# Fitting a helical minibinder to a flavodoxin domain

How do you cover exposed hydrophobic side chains while accommodating the charges and hydrogen-bonding groups around them? That is the problem posed by this site on a flavodoxin domain-containing protein from Betaproteobacteria, where a greasy helix lies beside loops rich in histidine and arginine.

Target sequence: MPKALIVFATEDGQTAKVASRLAEALAAAGVEVALRDCARGDAGAHLAAYDGVVIGSGIHFGHAAKPLLALVKGHRAVLATRHTAFFSVSLSAGGPNRDPDAAKRHLVQFSEETGLQPDLSASFAGAIRHSRYGFLRTILAHFSLRKTGLPEPGDHEYTDWKAVGAFAEAFAKRLASPKR

Starting binder, 76 residues in three helices: SEEEEAEFKEKQEYAREVMLELEDELGDDEEIRQVLQIMYEQFAKLIAKGISMKKLKKMLKEFRKLMKKQVKEMRQ

This is the structural model for those sequences.
Amino acid sequence: MPKALIVFATEDGQTAKVASRLAEALAAAGVEVALRDCARGDAGAHLAAYDGVVIGSGIHFGHAAKPLLALVKGHRAVLATRHTAFFSVSLSAGGPNRDPDAAKRHLVQFSEETGLQPDLSASFAGAIRHSRYGFLRTILAHFSLRKTGLPEPGDHEYTDWKAVGAFAEAFAKRLASPKR
Amino acid sequence: SEEEEAEFKEKQEYAREVMLELEDELGDDEEIRQVLQIMYEQFAKLIAKGISMKKLKKMLKEFRKLMKKQVKEMRQ
């Protein structure tokens, strides 16, 4: 039974939710899965024990989370010998502020910053939770950016769960083949 | 277009540093974080469309002022 690790960094919880759904989908495909929040002190421990490693991050002002980038850089040599996947979670990947070119740049920047070339990568749409647009609308109006890409107030989840499932299936197929 | 890519990255980094400074100064409140994230994406779009560094700096200076004012009012 192949073993996989999912290591993720999350700020608002959506990346953690994506990571959990990936873990469920991989487990359903017969993969033994461990899930680690990068914020935990042992997130990079024993990477060589896993046949594959999925790396996930929310995008923070155009970049993956700094602790996640540091973890990947520090373990690049081991990760290069495993099946690897990277996913980003951002509002650039879907929703009213969608910017597909930016979403693609996030994936390129991950590889540039870490030196790791994942076997698979994807940009998943994020979510807006408990949005309140009072002073945001004032700021946008000041810059003549009114209503561009703003949903109604409240919770909005833009994540395409079929795409998340397809990503898990693709990674599970790679784990069935030895990485040499 | 190496010059264009270098200018794009310079503007992107400038905007990111302003957001990081504001996040550190104003705190990690969820609403503040959401505003900073949404506004970063708006500035990123302007950068992709070729806004000059001079105009970007002016806009970000005004953004700093507006953020500080709005957060202060929110905390009354």

All structures and binding outcomes here are computational estimates, and none has been measured. Every change is in the binder, and each mutant is compared with its parent, the best design so far.

## The loop around target F61

What does Q to E at position 37, in helix 2, do?

Prediction: The modelled interaction gets stronger. Q37 simply rests against target F61. E37 keeps that contact and adds hydrogen bonds to target H60 and the F61 backbone, which probably suit a carboxylate's accepting oxygens. Binder E30 also gains a salt bridge to target R129. This mutant becomes the parent.

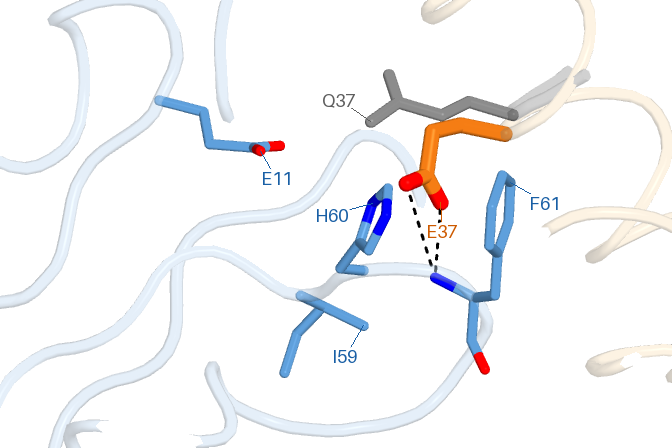
Q to E at position 37 beside target H60 and F61, with the old side chain gray, the new one orange and target residues blue. In every panel, a dashed line is a polar contact in that particular model; the text follows the consensus of the predictions, so the two can differ.

How about R to H at position 16, in helix 1?

Prediction: Predicted binding is weaker. Like arginine, histidine touches target F61 and H63. It also hydrogen-bonds to the F61 backbone and removes a positive charge near target K66. Those apparent gains leave the result unexplained, although distant binder M74 loses contact with target R132 and F135. R16 stays.

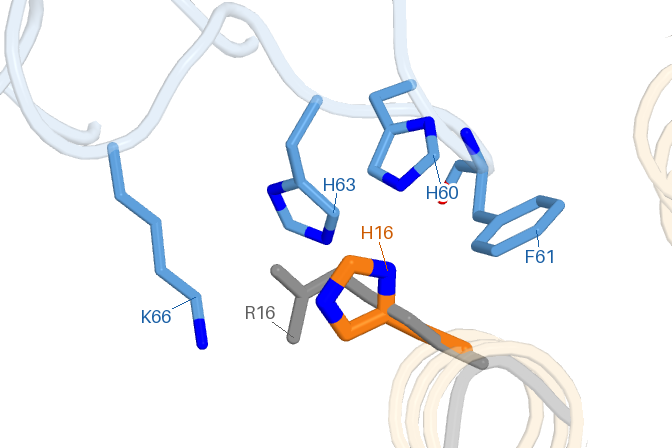
R to H at position 16, with target F61, H63 and K66.

## The target's hydrophobic helix

What happens with V to F at position 35, in helix 2?

Prediction: The modelled interaction weakens. Valine sits against target F135 and L136, and phenylalanine additionally reaches R132 and Y133. However, the salt bridge from binder E30 to target R129 disappears. The larger ring may shift how the binder sits, and the parent keeps valine.

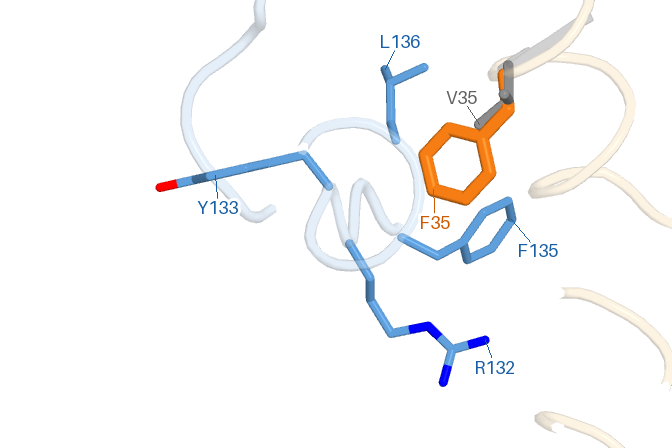
V to F at position 35, with target R132, Y133, F135 and L136.

What if we combine L to A at position 20, V to L at 35, L to Y at 36 and L to I at 66?

Prediction: Predicted binding is far weaker. A20 nearly loses target F61, and binder R16 loses it altogether. L35 and Y36 keep their predecessors' partners, while I66 adds target F143 to I139 and H142. Poorer coverage of F61 may matter, but no single change can be blamed. None is kept.

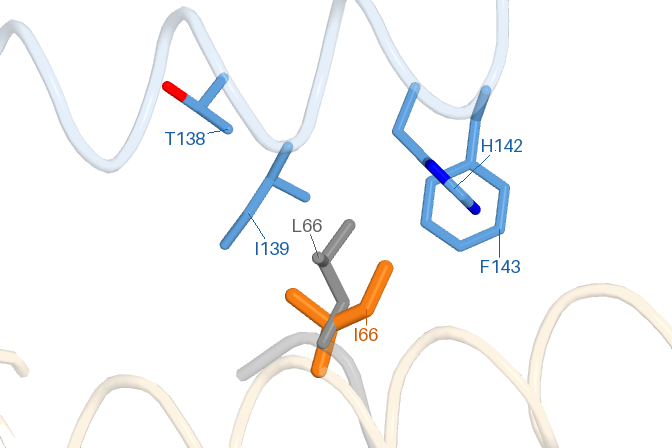
L to I at position 66, with target I139, H142 and F143.

Does Q to L at position 70, in helix 3, make a difference?

Prediction: The modelled interaction is about the same. Glutamine touches target F135, and leucine extends to T138 and I139 as well. The extra hydrophobic contact brings no clear benefit, so the parent stands.

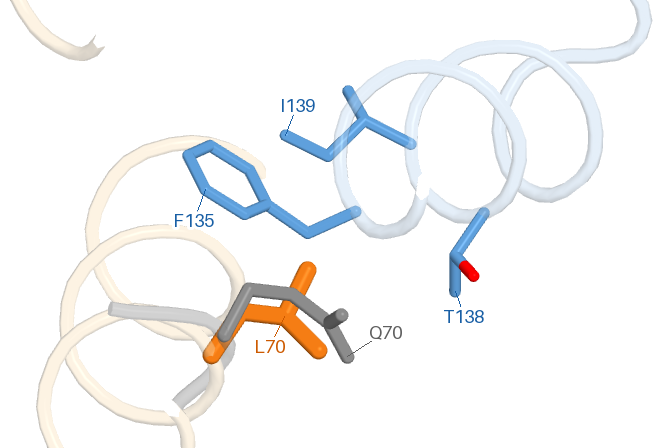
Q to L at position 70, with target F135, T138 and I139.

And Q to E at position 70?

Prediction: Predicted binding hardly moves. Glutamate retains target F135 and adds T138. Since amide, hydrocarbon and acid fare alike, this position seems undemanding in this parent, which remains unchanged.

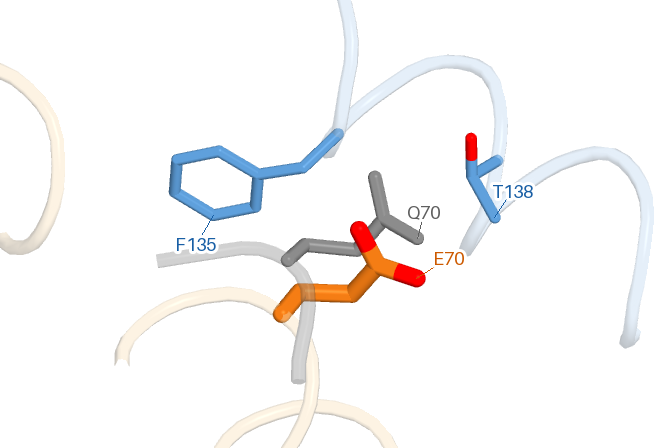
Q to E at position 70, with target F135 and T138.

What comes of M to A at position 59, also in helix 3?

Prediction: The modelled interaction holds steady. Methionine lies against target F143, which alanine only grazes. Binder F43 picks up contact with that ring, perhaps compensating. The change is not carried forward.

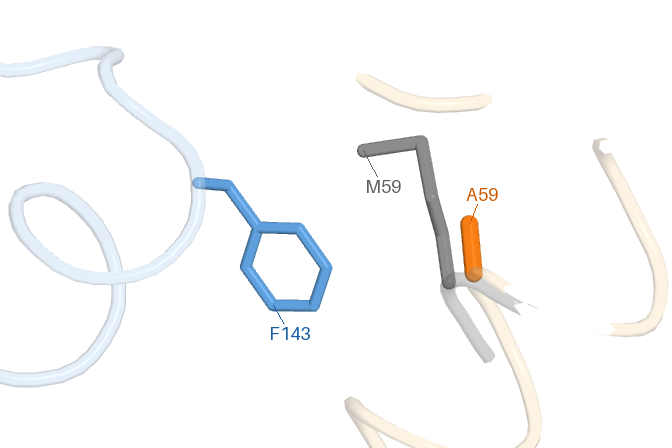
M to A at position 59, with target F143.

## The flanking loops and helices

How does the binder respond to Q to L at position 34, I to L at 38, E to Q at 41 and M to R at 59?

Prediction: Predicted binding is essentially unchanged. L34 keeps target I128 and trades R129 for Y133. L38 keeps target N97 but loses L91 and L136. Q41, replacing a loosely engaged glutamate, hydrogen-bonds to target S92 and the N97 backbone, and R59 does so to the F143 backbone. Gains and losses may cancel, and the parent stays.

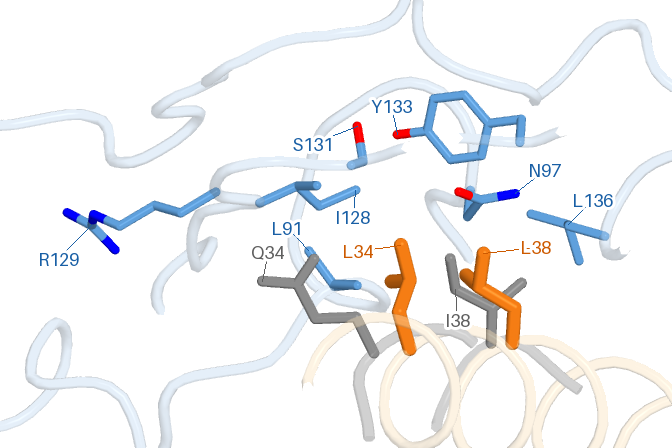
Q to L at position 34 and I to L at 38, with target L91, N97, I128, R129, Y133 and L136.

What about F to V at position 8, early in helix 1?

Prediction: Little changes in the modelled interaction. Phenylalanine only brushes target R105 in this parent, and valine has no consistent partner. The ring seems peripheral, but it remains in the design.

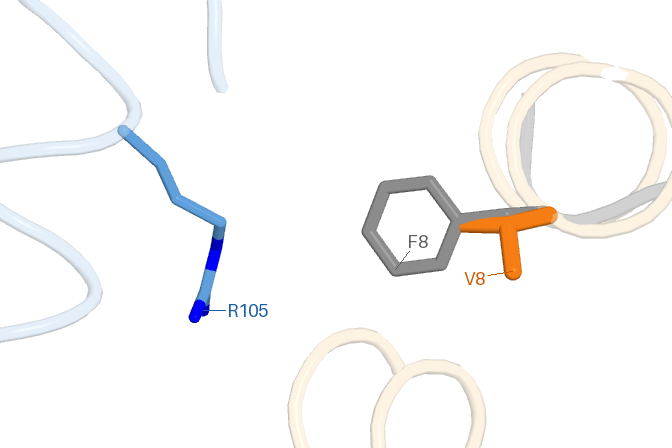
F to V at position 8, with target R105.

## Around the aromatic side chains

What does L to Y at position 36 do alone?

Prediction: Predicted binding gets weaker. Both side chains meet target F61, while binder E30 loses contact with target R129. Tyrosine's bulk or hydroxyl may fit poorly, though the contacts do not settle this. The change may also have contributed to the earlier combination's decline. Leucine stays.

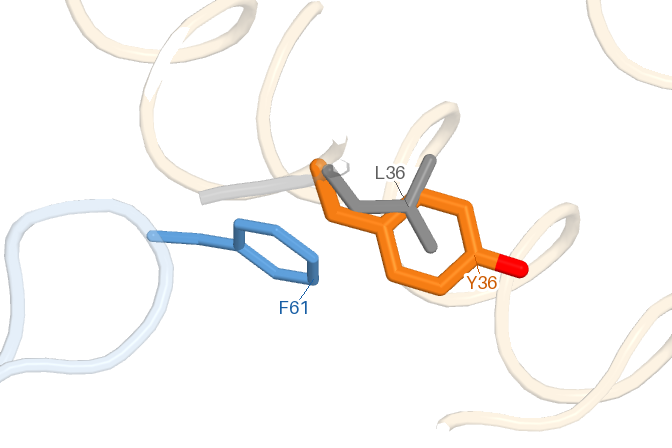
L to Y at position 36, with target F61.

What follows from F to I at position 63, in helix 3?

Prediction: The modelled interaction is weaker. Isoleucine touches the same target residues, I139 and F143, and binder E30 again loses target R129. A broad aromatic face plausibly covers this patch better than a small branched chain. Binder F63 is retained.

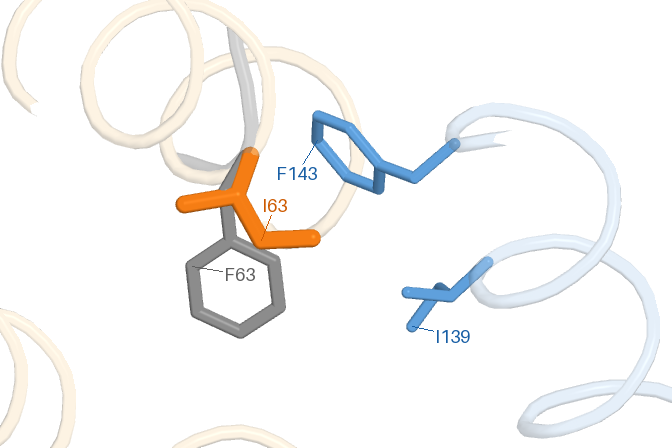
F to I at position 63, with target I139 and F143.

Now what about L to V at position 20, E to R at 31, Y to Q at 40 and M to S at 67?

Prediction: Predicted binding is much weaker, and the mutant has no reliable placement on the target. In the parent, L20 and Y40 cover target F61, M67 covers F135 and I139, and E31 hydrogen-bonds to the R132 backbone. Shrinking hydrophobic side chains while reversing a charge near arginine could be costly, but new contacts cannot be assigned. The set is dropped.

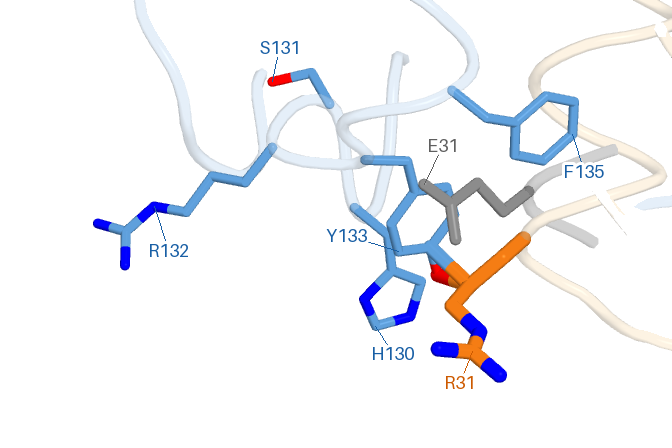
E to R at position 31, with target R132, Y133 and F135.

How do F to V at position 8, L to F at 20, E to Y at 23 and E to V at 41 fare together?

Prediction: The modelled interaction gets weaker. F20 keeps target F61 and adds K66, V8 has no steady partner, and V41 remains loosely engaged. Y23 removes a negative charge near target E11 but gives up the H60 hydrogen bond and F61 contact. That loss is a possible cause, while V8 alone has little effect. The parent stays.

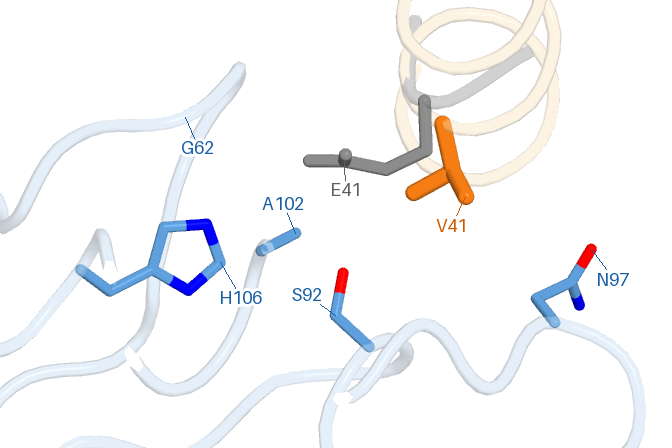
E to V at position 41, with target S92, N97 and H106.

## Helices 2 and 3 across the site

What happens with M to I at position 39, K to R at 45, E to K at 62 and Q to E at 70?

Prediction: Predicted binding is stronger. Position 39 moves from target L136, I139 and L140 to L140 and F143. R45 forms a salt bridge with target D99, which lysine merely touched. K62 eases off target F143, and E70 shifts from F135 to I139.

Binder E31 also gains hydrogen bonds to the target backbone at F135 and L136, and binder V35 reaches I139. This suggests a better seating, but the credit belongs to the group, and E70 alone makes little difference. All four changes enter the new parent.

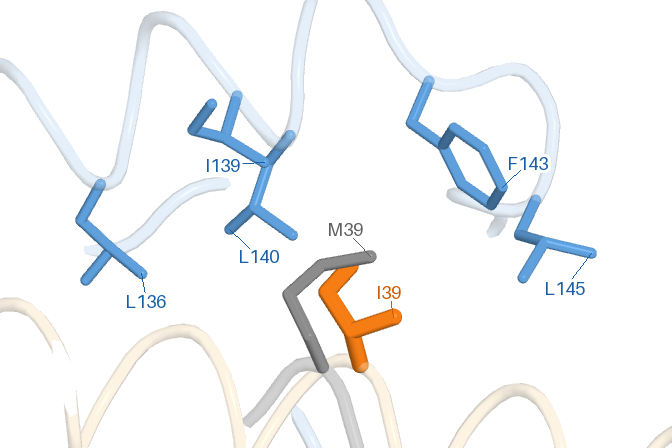
M to I at position 39, with target L136, I139, L140 and F143.

What if we make E to Q at position 23, E to I at 37, L to A at 66 and E to D at 70?

Prediction: The modelled interaction becomes far weaker. Q23 and I37 still touch target F61, but both lose H60, and isoleucine's side chain cannot hydrogen-bond to the F61 backbone. A66 keeps target F143, while D70 leaves I139 for F143 and a hydrogen bond to H142. The lost polar contacts are plausible, though unproven, causes. Nothing is kept.

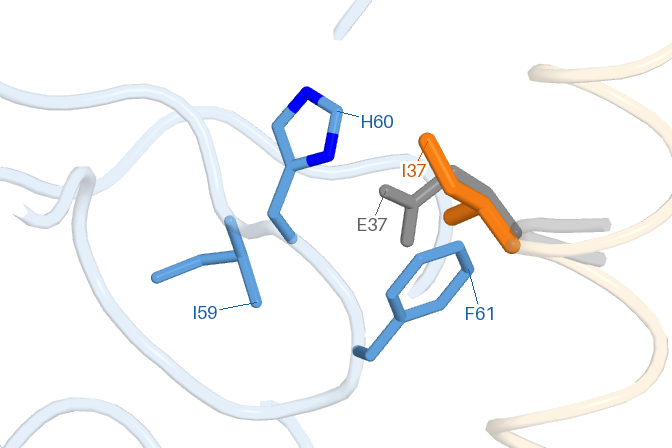
E to I at position 37, with target H60 and F61.

## The binder's loop and the polar rim

Does I to M at position 51 matter?

Prediction: Predicted binding stays about level. Neither side chain in this binder loop consistently reaches the target, and the parent keeps isoleucine.

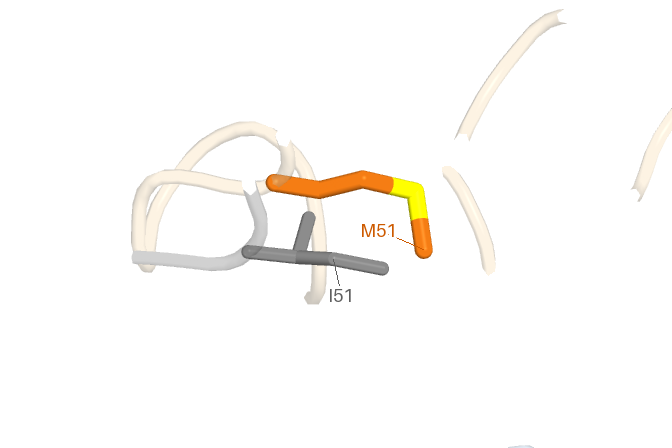
I to M at position 51, with no target residue close enough to draw.

What results from E to N at position 30, E to D at 37, E to Y at 41 and E to K at 70?

Prediction: Predicted binding is much weaker. N30 withdraws from target R129, Y41 loses glutamate's hydrogen bond to H106, and K70 swaps I139 for F135 and T138. Binder E31 also loses its bonds to the target backbone. D37 still hydrogen-bonds to target H60 and the F61 backbone, so those links alone are evidently insufficient. The cause is not isolated, and the parent stands.

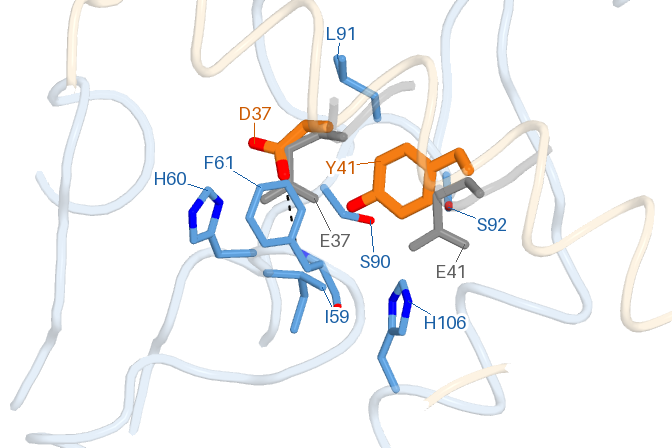
E to Y at position 41 and E to D at 37, with target H60, F61, S92 and H106.

What does E to D at position 30, in helix 2, do?

Prediction: The modelled interaction barely changes. Glutamate touches target R129 but sits near the like-charged D12. The shorter aspartate only skims both, perhaps trading attraction for less repulsion. E30 stays.

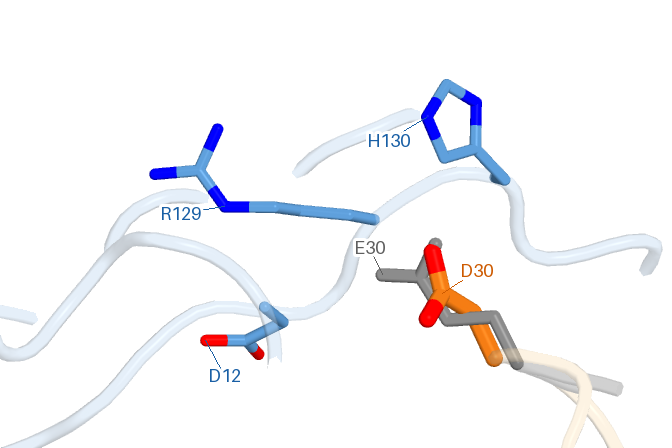
E to D at position 30, with target D12, R129 and H130.

## What this target wants

The best design carries Q to E at position 37, M to I at 39, K to R at 45, E to K at 62 and Q to E at 70. Its predicted binding is far stronger than the starting binder's, with a confidently modelled interface.

Final sequence: SEEEEAEFKEKQEYAREVMLELEDELGDDEEIRQVLEIIYEQFARLIAKGISMKKLKKMLKKFRKLMKKEVKEMRQ

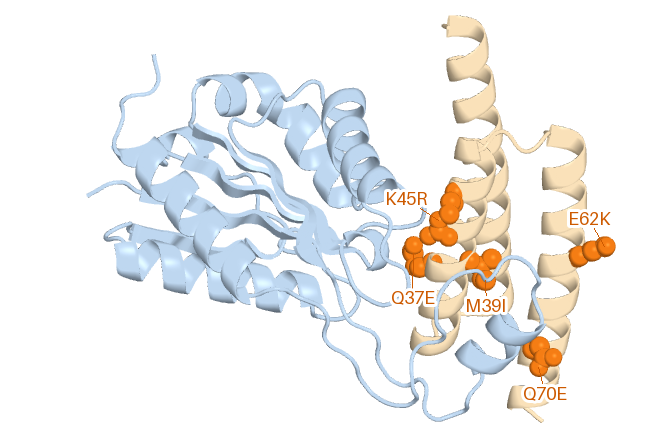
The final complex, with the target pale blue, the binder pale orange and side chains that differ from the start as orange spheres.

The predictions favor hydrophobic cover over two patches. Binder M19, L20, L36 and Y40 surround target F61 alongside R16. Binder V35, I39, F43, F63 and M67 cover the stretch from target F135 to L145. Shape appears to matter, with valine preferred to phenylalanine at 35, leucine to tyrosine at 36, and phenylalanine to isoleucine at 63.

Around these patches, the models favor well-placed polar partners, most clearly binder E37 at target H60 and the F61 backbone. With less direct evidence, they also support binder E23 at target H60, E31 at the F135 and L136 backbone, E41 at H106 and R45 at D99.

Binder positions 8, 30, 51, 59 and 70 tolerate the single changes tried. The predictions argue against histidine at 16, extra bulk at 35 or 36, and combinations that strip hydrophobic cover or remove the acids facing target H60.